User: How can a small protein grip a surface that mixes negative charge with greasy patches? This site, on a bacterial SRPBCC domain-containing protein, has a helix rich in aspartate and glutamate, which are costly to strip of water, beside aromatic rings and prolines.

The target sequence is: MAERADAPTKTDERELVIKRIFNAPRDLLWKAWTERDHVLKWLGPKQFTALDFELDPRPGGAWHSRMRGPDGAEYSNGGTVREVDEPERLVFTFAWDEEDGTPGREMEITITFDERDGKTEMTFSQGVFESAEDRDGHREGWSESFDKLAEYLASI

The starting minibinder is: MERRFDLKVTRIRRRPGKDGKTTFEVTFADGSVESVELDSDDVRRSSRPALFFLIMREFRRLAQ

Predicted complex (target, then binder):
Amino acid sequence: MAERADAPTKTDERELVIKRIFNAPRDLLWKAWTERDHVLKWLGPKQFTALDFELDPRPGGAWHSRMRGPDGAEYSNGGTVREVDEPERLVFTFAWDEEDGTPGREMEITITFDERDGKTEMTFSQGVFESAEDRDGHREGWSESFDKLAEYLASI
Amino acid sequence: MERRFDLKVTRIRRRPGKDGKTTFEVTFADGSVESVELDSDDVRRSSRPALFFLIMREFRRLAQ
């Protein structure tokens, strides 16, 4: 069950938390997030196409991704892995690339996986956002991407 | 009117607006074009991918 605040708070304006239960084992969720061949099948909102993904899944390792949006624009992002506690916790930095190819505002993503009754509860958190509007846009995009992840996991 | 949120977007064009607003023209796969306005401060403070969802959220709000 995802817990939602009844009303926004000041701390909630700059942070995003999404909880989802997936009908898959925790080890498969870990692979779905860390293996290129899996990630390319689900990453990105519904109207976006994943073009590339690379991850060195160890502390200090780099990660990068690239996708095409529905209007044909390409977006890339990347960062550095901070923590890897397979199969339960992954922490990495996150920044969208600016138009000149340099990283934009850095954020941090934390993902945890908790196995419950043969399923996996994923908790995804991201921050610090510059504004509640930016966070809300990311919430919608990640929510669509996680719908795709659920569909992908059901297909394999 | 839920048909419009089913259509694939094919182009988004930013136009300057008035009174602190930015206008976005959205072209859909059927060739139709719709416009929405967002607060220019929100546009400036949003990443480009998040901005797509803010535009579509506003479009859906106005279609209510």

Expert: A binder has to cover the nonpolar surface while leaving the acids with water or a polar partner. Target Gly137 and Gly141 have no side chains, so they leave a shallow opening among the acids. At the start, the binder's second helix lays Ala50 and Phe53 over this area, while its Arg57 and Arg60 pair with target Asp136 and Glu140. Binder Pro49 and Phe52 meet the neighboring rings. All structures and outcomes here reflect a model's prediction of the interface, not a laboratory measurement.

User: What does the first step, Ser46Tyr/Ala50Phe, do to the binder?

Expert: Computed binding goes down sharply. Binder Ser46 only grazes target Glu133 and Asp134, whereas binder Ala50 sits against target Asp134 and Gly137. With both enlarged, no reliable bound arrangement emerges. A ring probably cannot fit where the methyl group lies, though either mutation could be responsible. The starting design remains the running best.

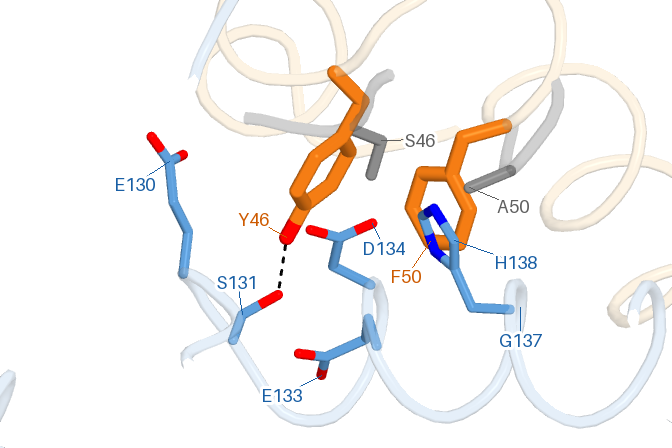
Ser46Tyr/Ala50Phe near target Glu133, Asp134, Gly137 and His138, with old side chains in gray, new ones in orange and target residues in blue. Each close-up shows one of several predicted models, with close polar atoms joined by dashes; the discussion ignores those that don't recur across predictions.

User: What about Lys8Gln/Phe53Thr?

Expert: This pair is expected to hurt badly. Binder Lys8, in a loop, has little contact with target Gln47, but binder Phe53 spans target Pro45, Phe48, Gly137, Glu140, Gly141 and Glu144. The variant cannot be placed with confidence and is dropped. Threonine may be too short to cover that surface, although its effect is not isolated.

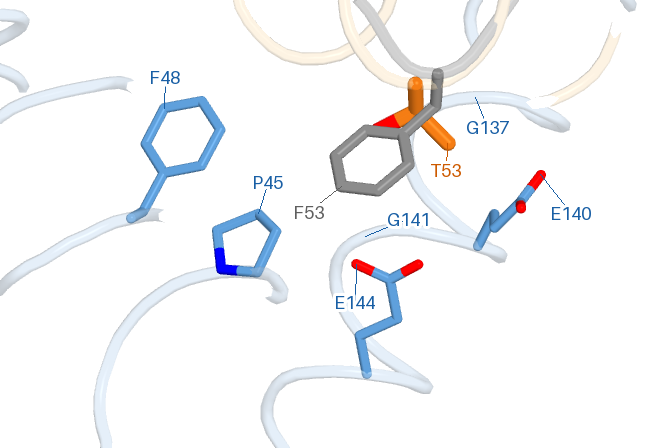
Phe53Thr beside target Pro45, Phe48, Gly137 and Gly141.

User: And Phe53Met?

Expert: It is predicted to improve binding and joins the running best. Methionine keeps the ring's partners except target Phe48. Binder Leu54 now reaches target Asp136 and Gly137, while binder Ala50 loses target Asp134. A plausible reading is that a long, flexible side chain covers the glycines and lets the two helices settle together more comfortably.

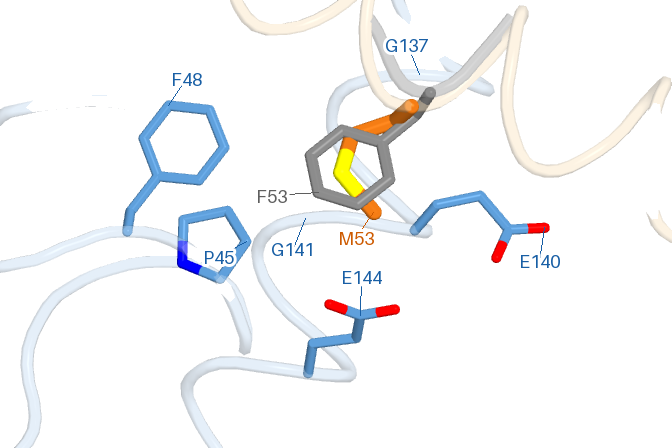
Phe53Met with target Pro45, Phe48, Gly137, Glu140, Gly141 and Glu144.

User: How does Arg45Tyr fare on that background?

Expert: The predicted effect is negative. Arg45, in the binder's first helix, rests against target Glu130 and Ser131 and donates a hydrogen bond to that glutamate's backbone. Tyrosine still touches the glutamate but loses the bond and the serine contact. It also removes a positive charge near an acidic surface, which may add to the cost. Arginine stays.

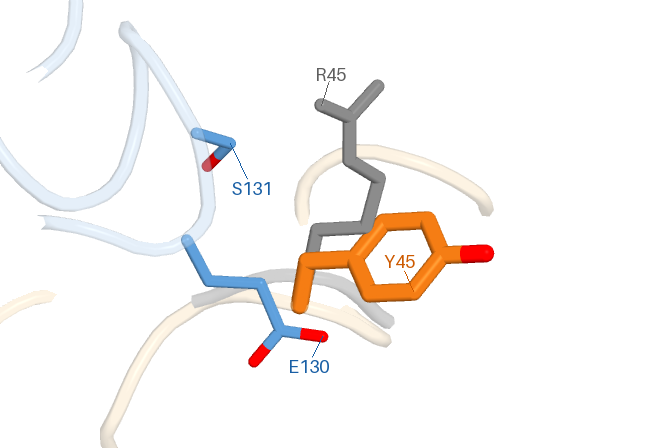
Arg45Tyr next to target Glu130 and Ser131.

User: What happens with Arg48Met?

Expert: Computed binding is essentially unchanged. At the start of the binder's second helix, either side chain lies against target Tyr75, suggesting that this contact needs no charge. Binder Ser47 trades its hydrogen bonds to target Asp134 for one to target Trp96, and binder Phe52 picks up target Gln47. These shifts may cancel, and the mutation is not kept at this step.

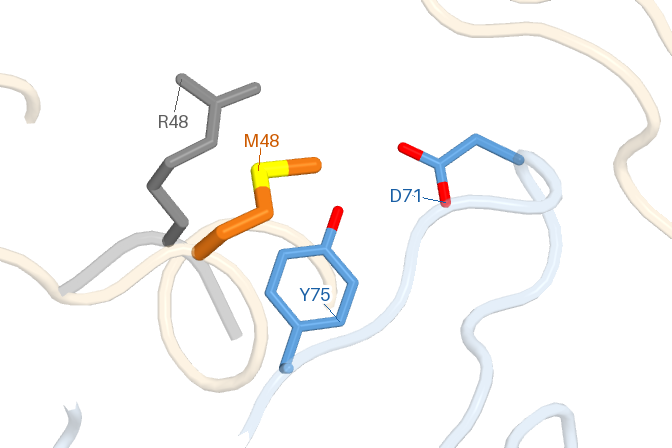
Arg48Met near target Asp71 and Tyr75.

User: And the combination Leu7Gln/Arg48Met?

Expert: This variant is predicted to bind more tightly, and both mutations carry forward. Binder loop residue 7 makes a backbone hydrogen bond to target Gln47 before and after, and binder Met48 again lies on target Tyr75. The gains at target Trp96 and Gln47 recur, binder Ile12 now meets target Asp71, and binder Ser47 loses its side-chain bond to target Asp134. Since Arg48Met alone is neutral, Leu7Gln appears to make the difference, by itself or in concert, though its own contacts do not show why.

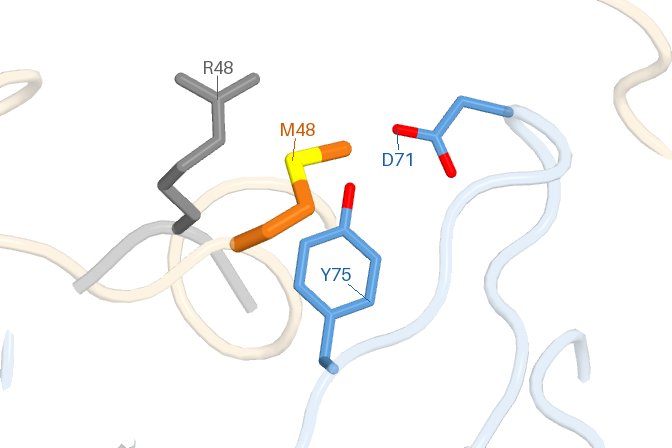
The Arg48Met part of the pair, with target Asp71 and Tyr75.

User: What does Lys8Leu/Ser46Ile do?

Expert: It is predicted to impair binding severely and is set aside. Both loop residues gain contact: binder Leu8 with target Gln47, and binder Ile46 with target Glu133 and Asp134. However, target Gln47 loses its hydrogen bond to the backbone of binder Gln7 and its contact with binder Phe52. Binder Arg57 also switches its salt bridge from target Asp136 to Glu140. The added packing may cost more in its surroundings than it earns, but this step cannot assign the blame.

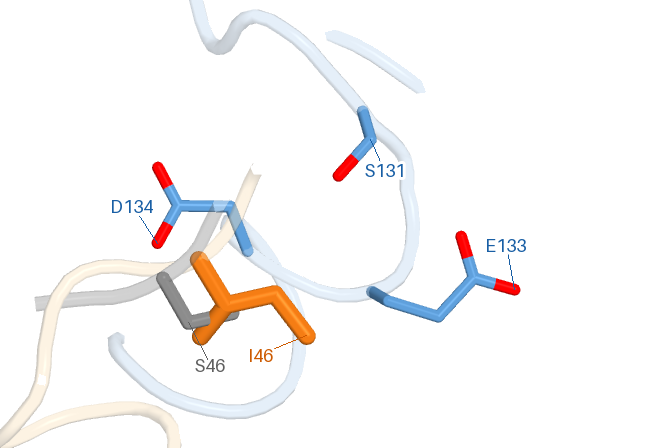
Ser46Ile alongside target Ser131, Glu133 and Asp134.

User: How about Asp42Thr/Phe52Arg?

Expert: Computed binding goes far down, with no dependable placement of the binder, so neither is kept. Binder Asp42 sits near the like charge of target Glu133, and neutralizing it looks harmless. Binder Phe52, however, nestles against target Gln47, Phe48 and Pro70. Putting a charge into that largely nonpolar patch is the likelier problem, though this is an inference.

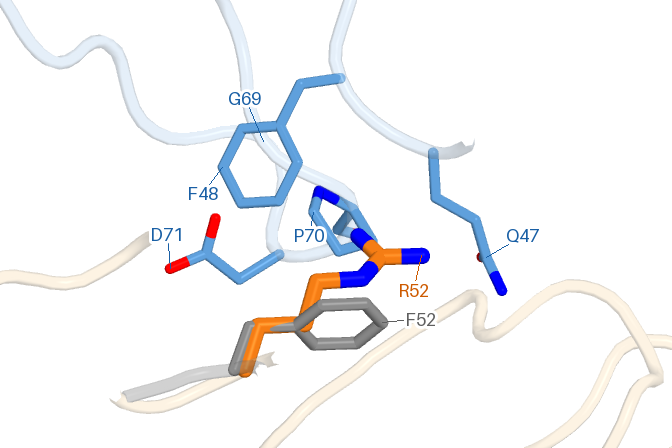
Phe52Arg laid onto the earlier design's pose, near target Gln47, Phe48 and Pro70.

User: What is the outcome of Met48Val/Ala50Asn?

Expert: The predicted effect is strongly negative. In the running best, which stands, binder Met48 touches target Tyr75 and binder Ala50 tucks against target Gly137 and His138. The variant has no trustworthy bound structure. Valine is shorter and less suited to a helix, while asparagine brings a larger, polar group into close quarters. Both replacements of Ala50 are consistent with limited room, but each comes with another mutation.

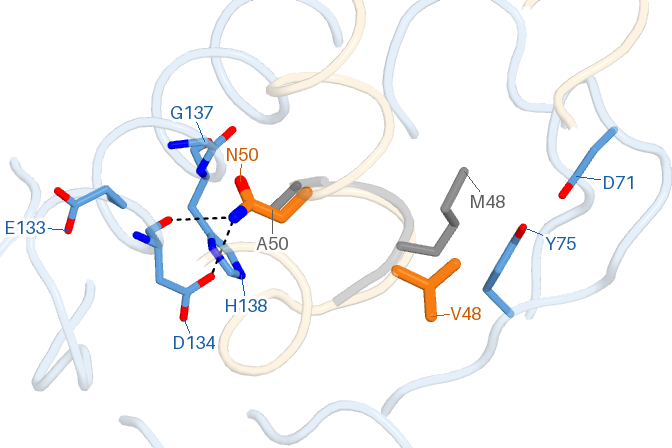
Met48Val/Ala50Asn with target Tyr75, Asp134, Gly137 and His138.

User: And Met53Val by itself?

Expert: It is expected to hurt greatly. Binder Met53 stretches across target Pro45, Gly137, Glu140, Gly141 and Glu144, and with valine the model finds no convincing complex. Like threonine, valine is short and branches next to the backbone, so it probably lacks the reach and may weaken the helix too. Methionine is retained.

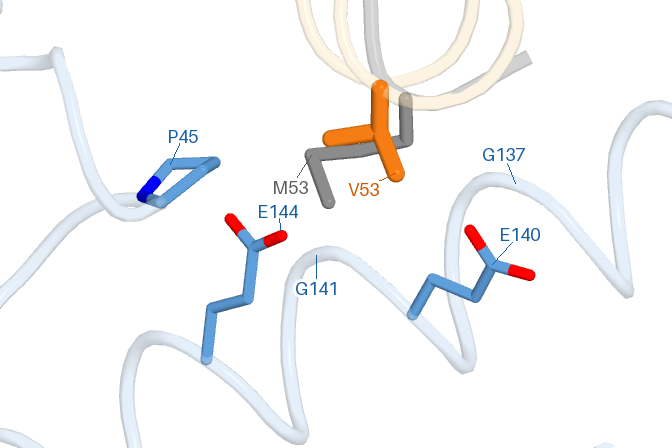
Met53Val facing target Pro45, Gly137, Glu140, Gly141 and Glu144.

User: What does the charge reversal Asp42Lys do?

Expert: The variant is predicted to bind more weakly, so aspartate stays. Lysine does turn the repulsion with target Glu133 into a salt bridge, and binder Arg45 gains a hydrogen bond to the backbone of target Glu130. But that arginine also comes near the positive target Arg14, and binder Pro49, Leu54 and Arg57 lose their packing against target Tyr75, Asp136 and Glu140, respectively. The local gain seems outweighed by a poorer fit along the binder's second helix.

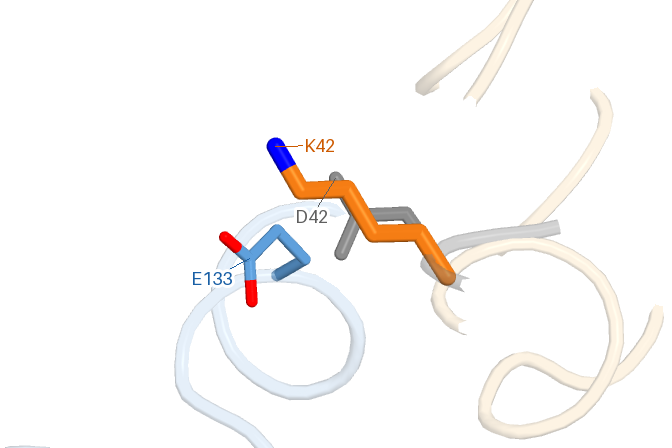
Asp42Lys beside target Glu133.

User: What about Met53Tyr?

Expert: Computed binding goes down steeply, and the mutation is discarded. Tyrosine adds a hydrogen bond to target Glu144 but leaves target Gly137. Binder Leu54 loses target Asp136 and Gly137, and binder Arg57 no longer rests on target Glu140. The rigid ring and its hydroxyl may prop the helices apart.

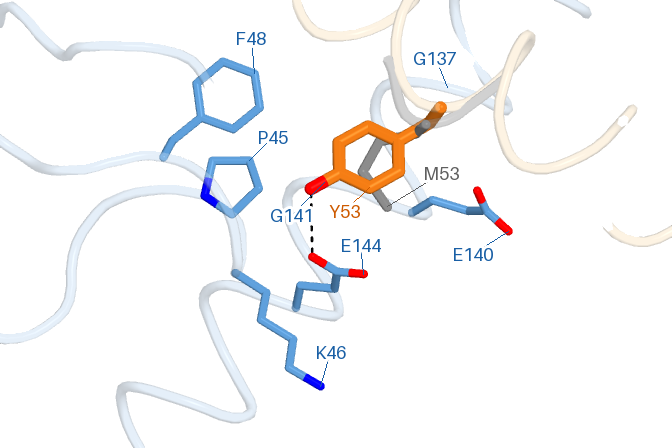
Met53Tyr among target Pro45, Gly137, Glu140, Gly141 and Glu144.

User: How does Ser47Glu compare with the running best?

Expert: Predicted binding stays about level. Binder Ser47, in the loop before the second helix, touches target Trp96 and hydrogen-bonds to it. Glutamate keeps only the packing and approaches the like charge of target Glu98. Binder Arg44 gains a salt bridge to target Glu130 and binder Ser46 a hydrogen bond to target Asp134, while some packing at target Tyr75, Asp136 and Glu140 disappears. Gains and losses apparently balance, and the mutation is not adopted.

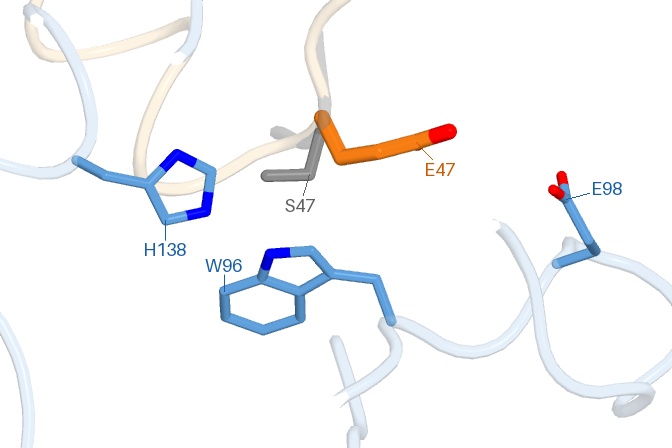
Ser47Glu near target Trp96, Glu98 and His138.

User: And Phe24Leu/Ser46Ile?

Expert: Computed binding goes up, and both enter the running best. Where serine only brushes target Asp134, binder Ile46 lies against target Glu133 and Asp134, whose carbon atoms offer some packing surface despite the charges. Residue 24, in the binder's second strand, has no lasting target contact in either form, though it could act through the fold. Ile46 supplies the visible gain but cannot take sole credit. Its presence here suggests that the trouble with Lys8Leu/Ser46Ile lies in Lys8Leu or in that particular combination.

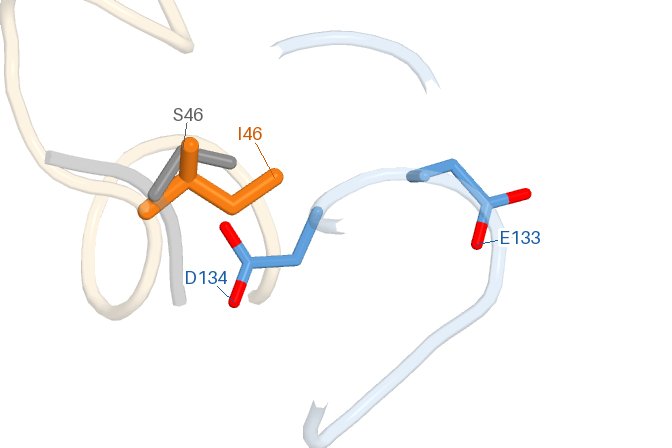
Ser46Ile with target Glu133 and Asp134.

User: What if Met53Phe restores the original residue?

Expert: That is predicted to impair binding, so methionine remains. The ring loses target Gly137, binder Leu54 pulls away from target Asp136 and Gly137, and binder Phe52 loses target Gln47. This resembles the tyrosine result, with a milder penalty, and supports the idea that a ring here keeps its neighbor off the target helix.

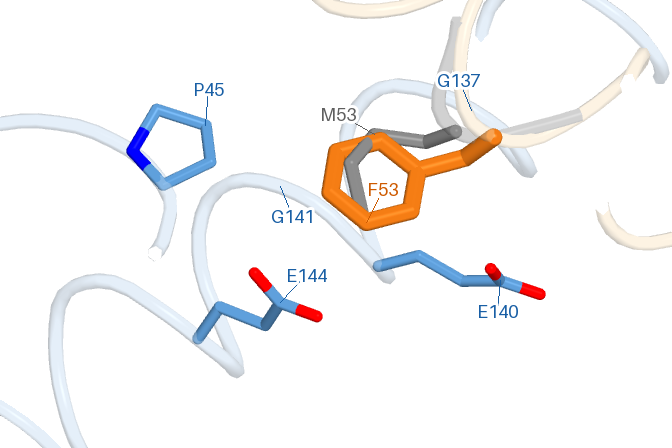
Met53Phe against target Pro45, Gly137, Glu140, Gly141 and Glu144.

User: What comes of Met48Leu/Leu54Phe?

Expert: The pair is expected to hurt a great deal and is not carried forward. Beforehand, binder Met48 meets target Tyr75, and binder Leu54 fits against target Glu133, Asp136 and Gly137. Afterward, the binder's position is too uncertain to read contacts. Both mutations preserve nonpolar character, so shape is the likely issue. Phenylalanine may be too bulky between the helices, although Met48Leu could contribute.

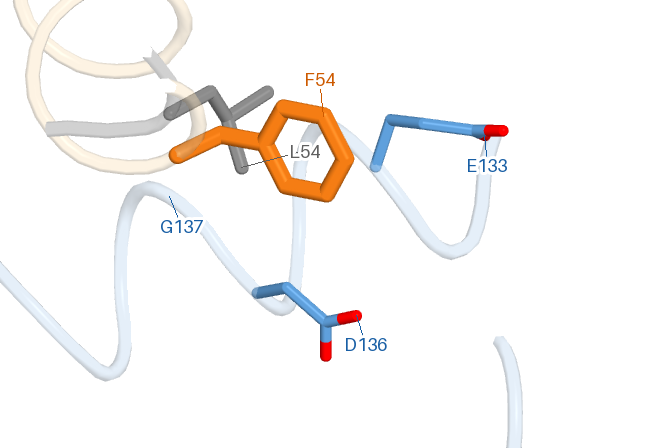
Leu54Phe beside target Glu133, Asp136 and Gly137.

User: What does Ser47Pro do?

Expert: The predicted effect is positive, making this the running best. Binder Pro47 gives up the hydrogen bond to target Trp96 but still lies against that ring and also reaches target His138. Proline packs well on aromatic faces, and its restricted backbone may hold the loop in a suitable shape.

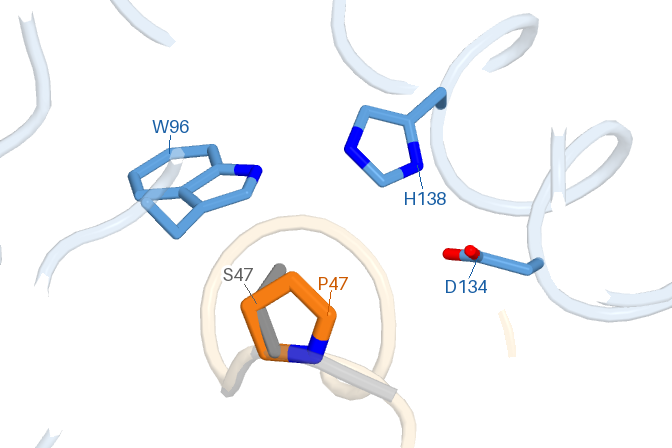
Ser47Pro with target Trp96, Asp134 and His138.

User: And Arg45Phe/Leu54Pro?

Expert: This variant is predicted to bind far more weakly and is rejected. Binder Arg45 by now only skims target Glu130, while binder Leu54 still covers target Glu133, Asp136 and Gly137. No credible complex emerges after the change. Proline within a helix removes a backbone hydrogen bond and tends to cause a kink, so Leu54Pro is the stronger suspect, though it is not tested alone.

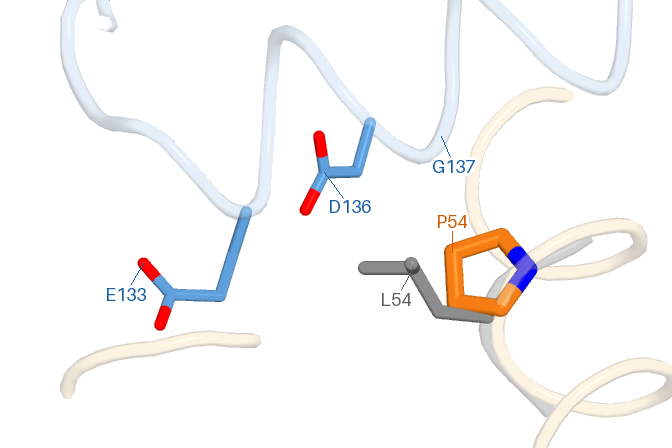
Leu54Pro overlaid on the earlier design's pose, near target Glu133, Asp136 and Gly137.

User: Which design is best overall?

Expert: It is the one carrying Leu7Gln/Phe24Leu/Ser46Ile/Ser47Pro/Arg48Met/Phe53Met. It is predicted to bind far more tightly than the starting design, and its interface is modelled with confidence.

Its sequence is: MERRFDQKVTRIRRRPGKDGKTTLEVTFADGSVESVELDSDDVRRIPMPALFMLIMREFRRLAQ

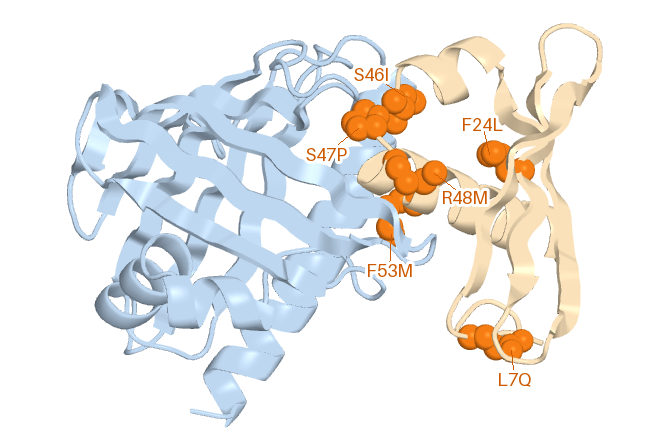
The whole final complex, with the target in pale blue, the binder in pale orange and side chains that differ from the start as orange spheres.

User: So what does this target want from a binder?

Expert: The predictions favor a helix that fits closely over target Gly137 and Gly141. The clearest preference is for long, flexible methionine at binder position 53, over both rings and short branched residues. Small Ala50 and aliphatic Leu54 appear to complete that face of the binder, although the evidence for them comes from paired mutations.

Next to this, the models favor nonpolar cover for the target's rings: binder Pro47 on target Trp96 and His138, binder Met48 and Pro49 on target Tyr75, and binder Phe52 on target Phe48 and Pro70. Binder Ile46 adds packing at target Glu133 and Asp134. Polar contacts line the edges, where binder Gln7 and Val9 make backbone hydrogen bonds to target Gln47, and binder Arg57 and Arg60 form salt bridges with target Asp136 and Glu140.

On the binder, the paired mutations suggest avoiding larger side chains at positions 50 and 54, charge at 52, leucine at 8 and proline in the middle of the helix. The predictions also argue against adding a salt bridge or hydrogen bond at the expense of close packing between the helices.